Shaping a nanobody against ribosomal protein bL25

An arginine in a loop of the target meets both an aspartate and a phenylalanine of the starting nanobody, so charge pairing and packing converge on one side chain. The target is large ribosomal subunit protein bL25 from Myxococcota. Every structure and binding outcome here is computed, and none has been measured.

Target sequence: MEKIAIKAEVREKRGKGPARRLRAAGKLPGVVYGPGVDATPIALSPRALEAGLRTEKRRNQVFELELGETKHSVMVRDLLVHPVSRALLHVDFYVVSEDRPVHTSVPVVTKGRSRGVQRGGKLRQAIRTIDIVAAPSDIPASVVVDITNLDIGDSVYVESLELPANVKATSAPRQFVLGVEEDKRAAARAEAEAAGNGKK

Starting nanobody, our initial running best: QVQLQESGGGLVQAGGSLRLSCAASGSFFIIILAGWYRQAPGKEREQVAGITRFGYTNYADSVKGRFTISRDNDTVYLQMNSLKPEDTAVYYCAADLLDPDSGELDFDYWGQGTQVTVSS

The two are predicted to dock like this:
Amino acid sequence: MEKIAIKAEVREKRGKGPARRLRAAGKLPGVVYGPGVDATPIALSPRALEAGLRTEKRRNQVFELELGETKHSVMVRDLLVHPVSRALLHVDFYVVSEDRPVHTSVPVVTKGRSRGVQRGGKLRQAIRTIDIVAAPSDIPASVVVDITNLDIGDSVYVESLELPANVKATSAPRQFVLGVEEDKRAAARAEAEAAGNGKK
Amino acid sequence: QVQLQESGGGLVQAGGSLRLSCAASGSFFIIILAGWYRQAPGKEREQVAGITRFGYTNYADSVKGRFTISRDNDTVYLQMNSLKPEDTAVYYCAADLLDPDSGELDFDYWGQGTQVTVSS
């Protein structure tokens, strides 16, 4: 997996002058920290960060943060976004390494056409993300659930998910993920139509 | 007009403990990065401890194991245990504050300082 490079600079910690200049230059303020790295105030291009977050990994994208001659492998810990303009306001980067598992969330997506849905059932997905722990390079873009063989009445729980190698779920094992439910209105309509047809 | 206000300083015997508090007063802000700093007479100001918005902490080697930084939404604390005469200094709270409505980030607000004196 390729890391996306982001250049940053240590930002001055003094007064409103540096903050005003940073905004005028269109720079995004942030902080980087983690094991072996004390919290360091930084500034970077918001465009570079936005571009890196458009990958399939989205918020789980690993970056190589270039801070002068120092480089850190980081992930976004938090991203503050203005609620109206949607402009990036601040970023927290956390230093990651392959020997320290990362706790994060990944999307749960479905694959295939459910047998139960084809028979008039309704797919219900209760959770859209699952909490996992994995090394940075092992974090998948998503957890894929093949629903082809799900019939009406079948359920998928966290414990039954097929996870990629070296990925462990940290969500409750019995947590309901998705299932195919009977569509009672459609079933009732079909029964009414069958009864009417039988009278002919 | 945000002001940082330190409290909890004073005179204490070696081996004793003090707890410093730093509260932001004024407009509503998010504390992005906060820290405690100290300056002894004739010395440069040094960071003693820092804490991020999500509770990641760092400490100067000289205070590791003795000092603990913590925070809630609007207050930053420094618990100082096993104090030594070398810890005698003026202690300052500093923070980076974000106004979530305007999106303005104001760097390095500083308090007035509180004296900590550790006697032998």

Residues are numbered sequentially along each chain, without an antibody numbering scheme, and every replacement is in the binder.

What happens with Y56→W, D101→L and F107→Y? In CDR2, Y56 touches target Y33, G34 and Y94. In CDR3, the backbone of D101 hydrogen-bonds to target H82, and F107 lies against target R11, P18, A19 and L22. Predicted binding is essentially unchanged, so the starting design stays. W56 keeps its neighbours but drops a hydrogen bond to the G34 backbone, L101 only grazes H82, and Y107 touches R11 and R20. The contacts don't explain why these losses cost so little.

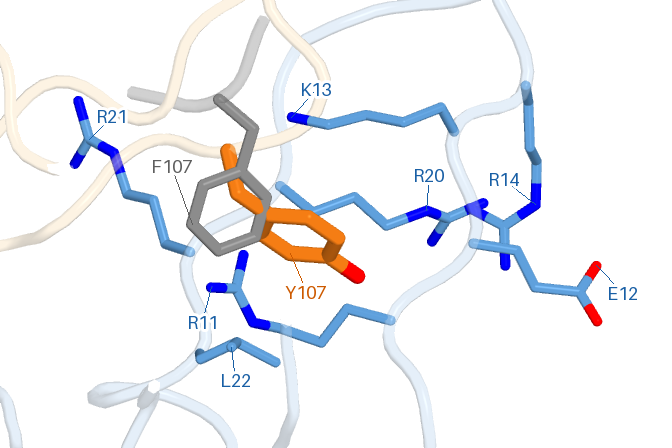
F107→Y near target R11, R20 and L22, with the old side chain gray, the new one orange and target residues blue. Throughout, dashed lines are the polar contacts of just the one model drawn; some don't hold up in repeat predictions, and the text doesn't count them.

How do L98→F and G103→L fare in CDR3? L98 just brushes target L80 and L89, and G103 skims target H82 and L89. The modelled interaction gets stronger, and this mutant becomes the running best. F98 now packs against both leucines, and L103 against H82 and P83. Larger nonpolar side chains probably fill vacant space, though their shares cannot be separated.

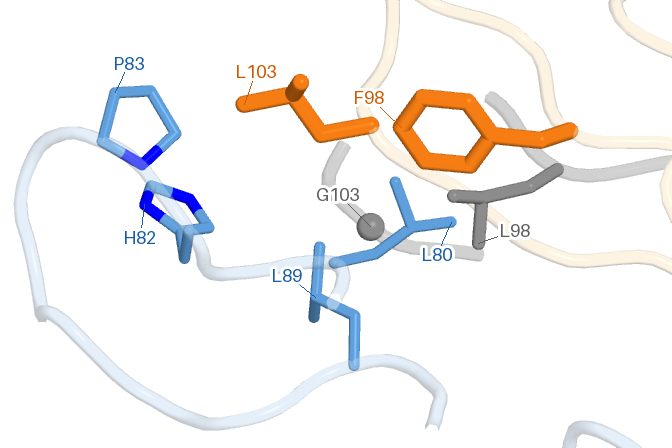
L98→F and G103→L with target L80, H82, P83 and L89.

What about T52→D, F54→Y and N58→Y, all in CDR2? The old residues touch target Y33, D78 and D38, respectively. Predicted binding is greatly reduced, and the mutant is set aside. No reliable pose emerges, so there are no contacts to explain the loss.

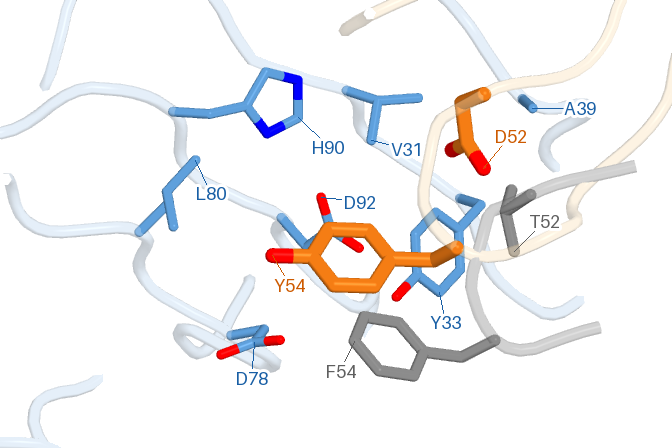
T52→D and F54→Y with target Y33, D78 and D92.

Does it matter if we make N58→S and D108→E? N58 touches target D38, while D108 in CDR3 lies along target K13, R14 and G15, hydrogen-bonding to the G15 backbone. The modelled interaction gets weaker, and neither replacement is kept. S58 still reaches D38, but E108 retains only R14. The charge is the same, so the longer glutamate may simply fit this loop less well.

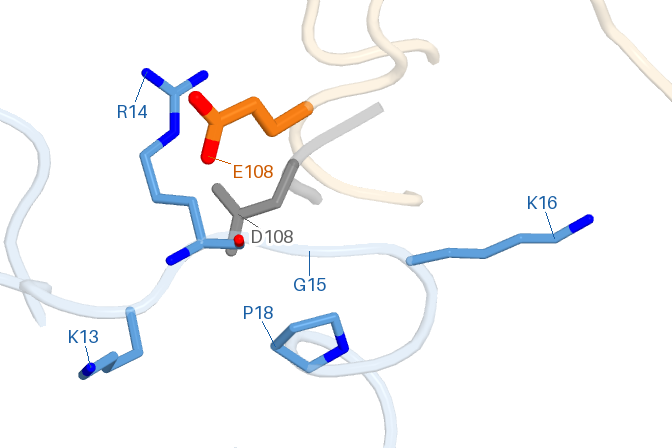
D108→E beside target K13, R14 and G15.

Where do Y56→H, L105→I and F107→L lead? Y56 meets target Y33, G34 and Y94, L105 in CDR3 meets target P29 and H90, and F107 meets target R11, A19, L22 and P29. Predicted binding is improved, and all three are carried forward. H56 gives up Y94 but keeps the hydrogen bond to the G34 backbone, I105 makes only glancing contacts, and L107 retains the same partners. Binder F54 gains target D92, while F98 loses target L89. These shifts don't clearly account for the gain.

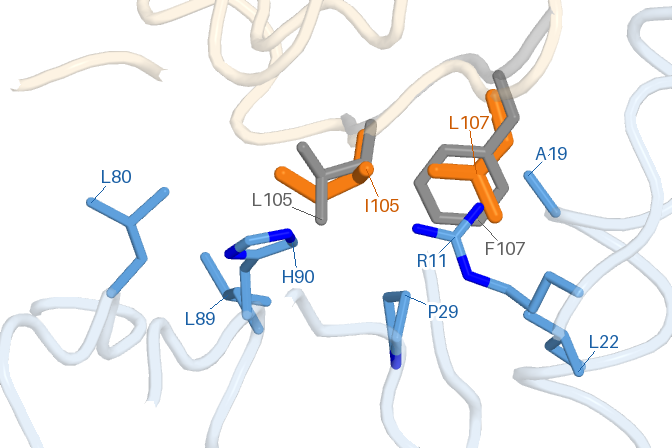
L105→I and F107→L among target A19, L22, P29 and H90.

What follows from R53→H, L107→Y and Y109→Q? R53 in CDR2 forms a salt bridge with target D78, L107 sits against target R11, A19, L22 and P29, and Y109 in CDR3 touches target K16. Predicted binding falls sharply, leaving the running best in place. The mutant has no dependable pose. Mostly neutral histidine would be a poor substitute in a salt bridge, but any of the replacements could be responsible.

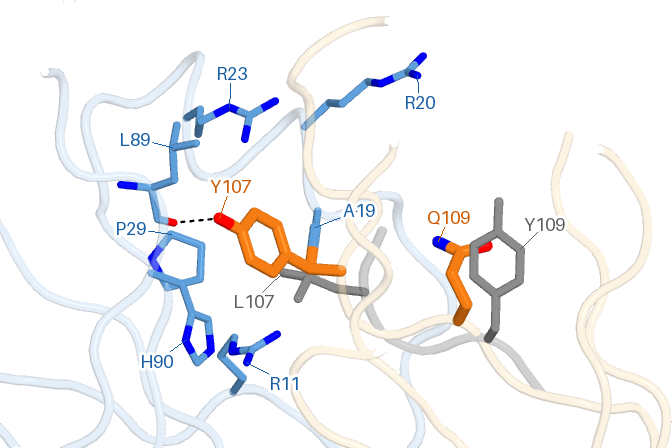
L107→Y and Y109→Q with target R11, A19 and P29.

How does the interface take T52→K, F54→Q and Y109→W? T52 rests on target Y33, F54 on target R77, D78 and D92, and Y109 on target K16. The modelled interaction gets much weaker, so none is adopted. Without a trustworthy pose, the cause remains open.

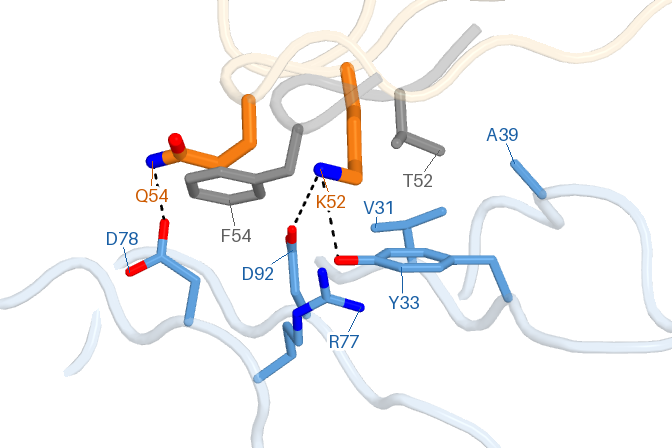
T52→K and F54→Q near target Y33, R77 and D78.

What comes of N58→K, E104→F and I105→T? N58 touches target D38, E104 in CDR3 forms a salt bridge with target R23, and I105 lightly brushes target A19, L80, L89 and H90. Predicted binding is much reduced, and the running best stands. K58 still touches D38, and the T105 backbone hydrogen-bonds to R23, but F104 scarcely reaches that arginine. Losing the charge pair is one plausible cause.

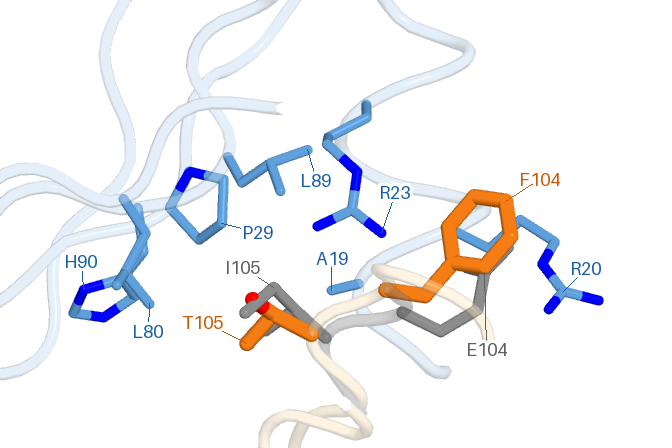
E104→F and I105→T with target A19, R23 and L89.

What does L107→Y do alone? The leucine packs against target R11, A19, L22 and P29. The modelled interaction weakens greatly, so leucine stays. Y107 holds only R11, and binder D108 and Y109 lose target G15 and K16. Since phenylalanine could occupy this largely nonpolar patch, the added hydroxyl may be the difficulty. Tyrosine also left the patch in the first mutant, though without a net cost in that different setting.

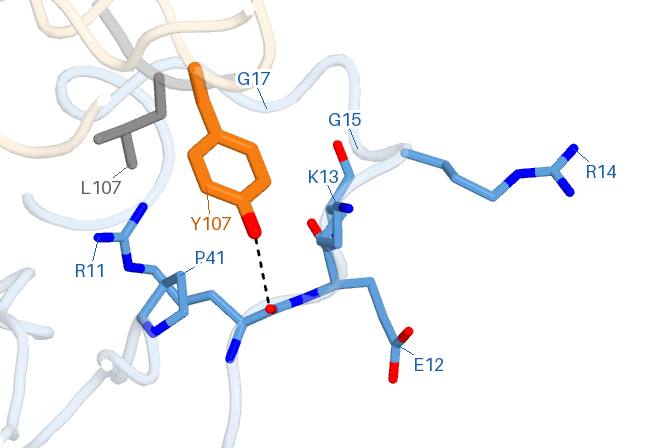
L107→Y near target R11, K13 and G15.

And I32→L, in CDR1? The isoleucine touches target H90. Predicted binding is improved, making this the running best. L32 reaches target L80 as well as H90, and binder N58 gains a hydrogen bond to the backbone of target A39. The two side chains are the same size, so moving the branch point outward probably gives a better fit.

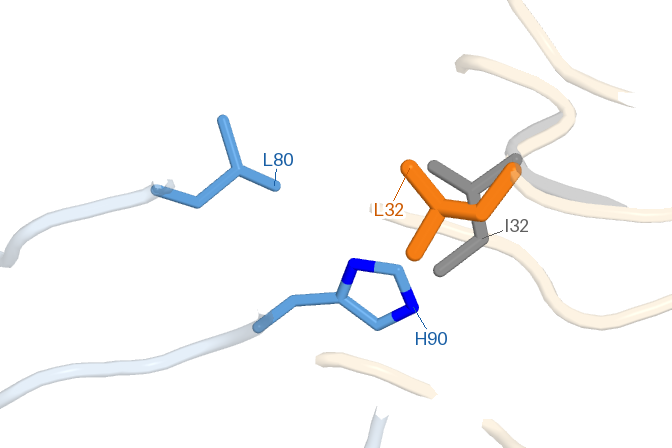
I32→L beside target L80 and H90.

What is the effect of L33→V, T52→Q and I105→V? Binder L33 in CDR1 packs against target V31 and P41, T52 against target Y33, and I105 now against target L89 and H90. A large drop in predicted binding rules this mutant out. Its pose is uncertain, so it is only a guess that the shorter valines leave gaps.

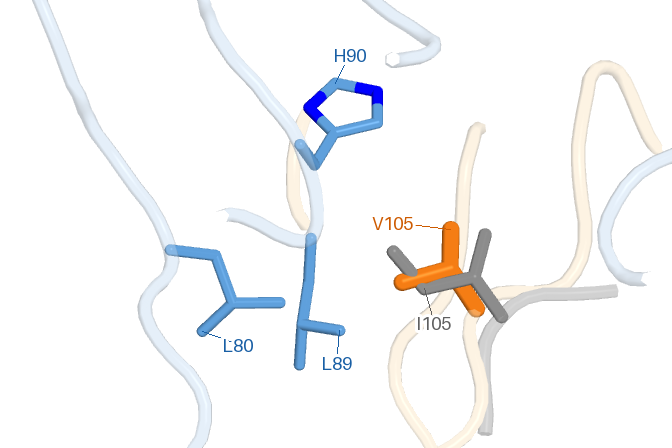
I105→V with target L80, L89 and H90.

How about L33→M, T52→L and N58→S? Binder L33 touches target V31 and P41, T52 touches target Y33, and N58 meets target D38 and the A39 backbone. The modelled interaction is far weaker, and the running best is retained. M33 keeps only P41, L52 spreads across target V31, Y33 and A39, and S58 has no lasting contact. Binder F54, H56 and I105 also lose contacts, so the larger residue at 52 may be nudging its neighbours out of place.

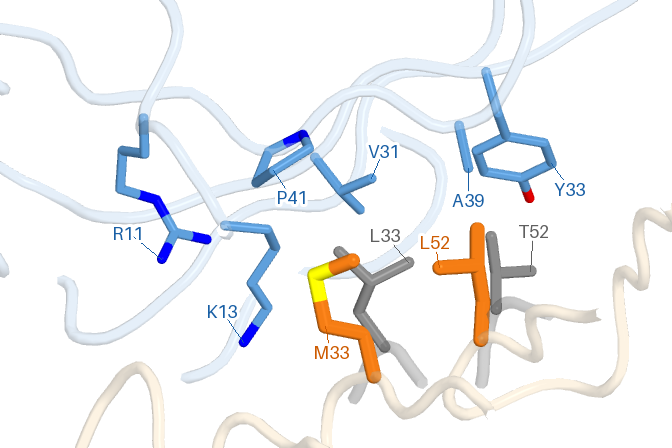
L33→M and T52→L among target V31, Y33, A39 and P41.

What do F54→D, D96→Q and L107→Y bring? F54 lies on target R77, D78 and D92, D96 in CDR3 forms salt bridges with target R11 and K13, and L107 covers target R11, A19, L22 and P29. Predicted binding is severely reduced, and nothing is carried forward. No convincing pose is found. Y107 was already costly alone, and removing the charge at 96 or placing an acid near target aspartates could add to the damage.

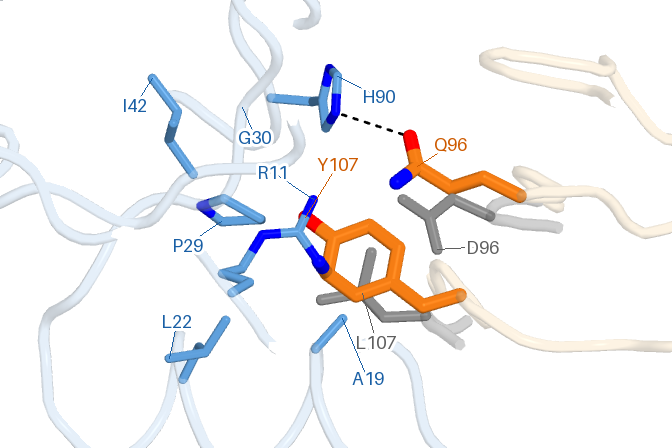
D96→Q and L107→Y with target R11, A19, L22 and P29.

What if we pair F54→H with S102→D? F54 contacts target R77, D78 and D92, while S102 in CDR3 has no steady partner. Predicted binding is about the same, so the running best remains. H54 loses D92 but keeps R77 and D78, hydrogen-bonding to the latter. D102 finds no partner, and binder D108 loses a salt bridge to target K13. Gains and losses may cancel.

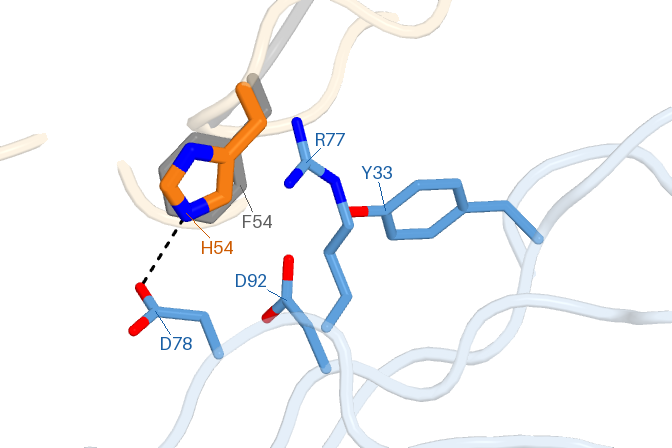
F54→H with target R77, D78 and D92.

And if F54→H comes with A95→E? F54 has the same target partners, and A95 in CDR3 makes no persistent contact. The modelled interaction holds level, and the running best is unaltered. E95 stays clear of the target, while H54 again packs on R77 and D78 and hydrogen-bonds to D78. A smaller, polar ring seems an acceptable substitute here.

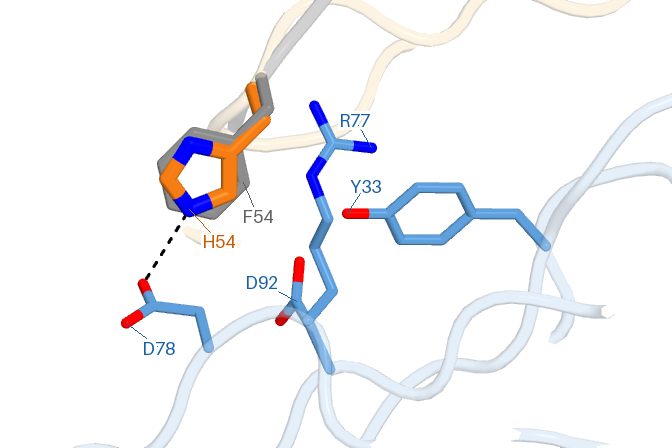
F54→H beside target Y33, R77 and D78.

How do F54→E and L107→Q compare? F54 spans target R77, D78 and D92, and L107 spans target R11, A19, L22 and P29. Predicted binding is reduced, and both are discarded. E54 keeps only R77, perhaps repelled by the aspartates. Q107 hydrogen-bonds to R11 but leaves the nonpolar residues, probably a poor trade.

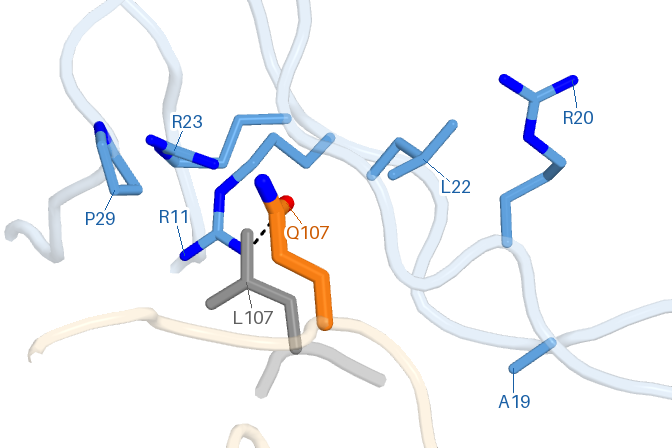
L107→Q with target R11, A19, L22 and P29.

The best design overall carries I32→L, Y56→H, L98→F, G103→L, L105→I and F107→L. Its predicted binding is greatly improved over the start, and its interface is modelled with confidence.

Final nanobody: QVQLQESGGGLVQAGGSLRLSCAASGSFFIILLAGWYRQAPGKEREQVAGITRFGHTNYADSVKGRFTISRDNDTVYLQMNSLKPEDTAVYYCAADLFDPDSLEIDLDYWGQGTQVTVSS

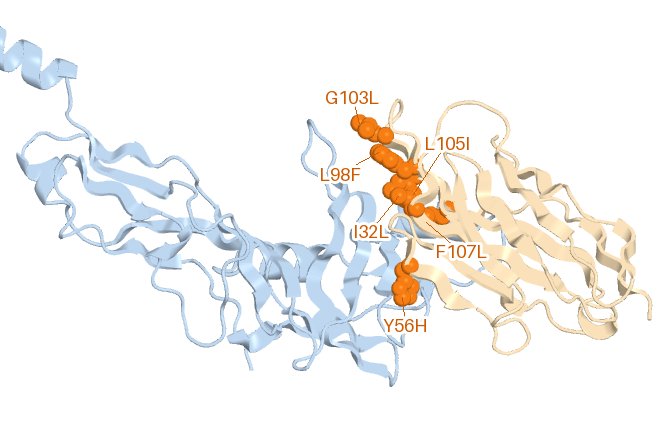
The whole final complex, with the target pale blue, the binder pale orange and side chains that differ from the start as orange spheres.

The predictions favor nonpolar side chains over this target's hydrophobic patches: binder L32, F98, L103 and I105 across target L80, H82, P83, L89 and H90, binder L33 on target V31 and P41, and binder L107 on target A19, L22 and P29. Around these, they favor complementary charges, with binder D96 and D108 at the target's R11–G15 loop, E104 near target R23, and R53 at target D78. In CDR2, they favor phenylalanine or histidine at 54, with H56 and N58 hydrogen-bonding to the target backbone.

The clearest thing to avoid is tyrosine at 107 in the improved interface. Replacing T52, putting an acid at 54, lengthening D108 or removing the paired charges also looks unfavorable, although each was tried only alongside other replacements.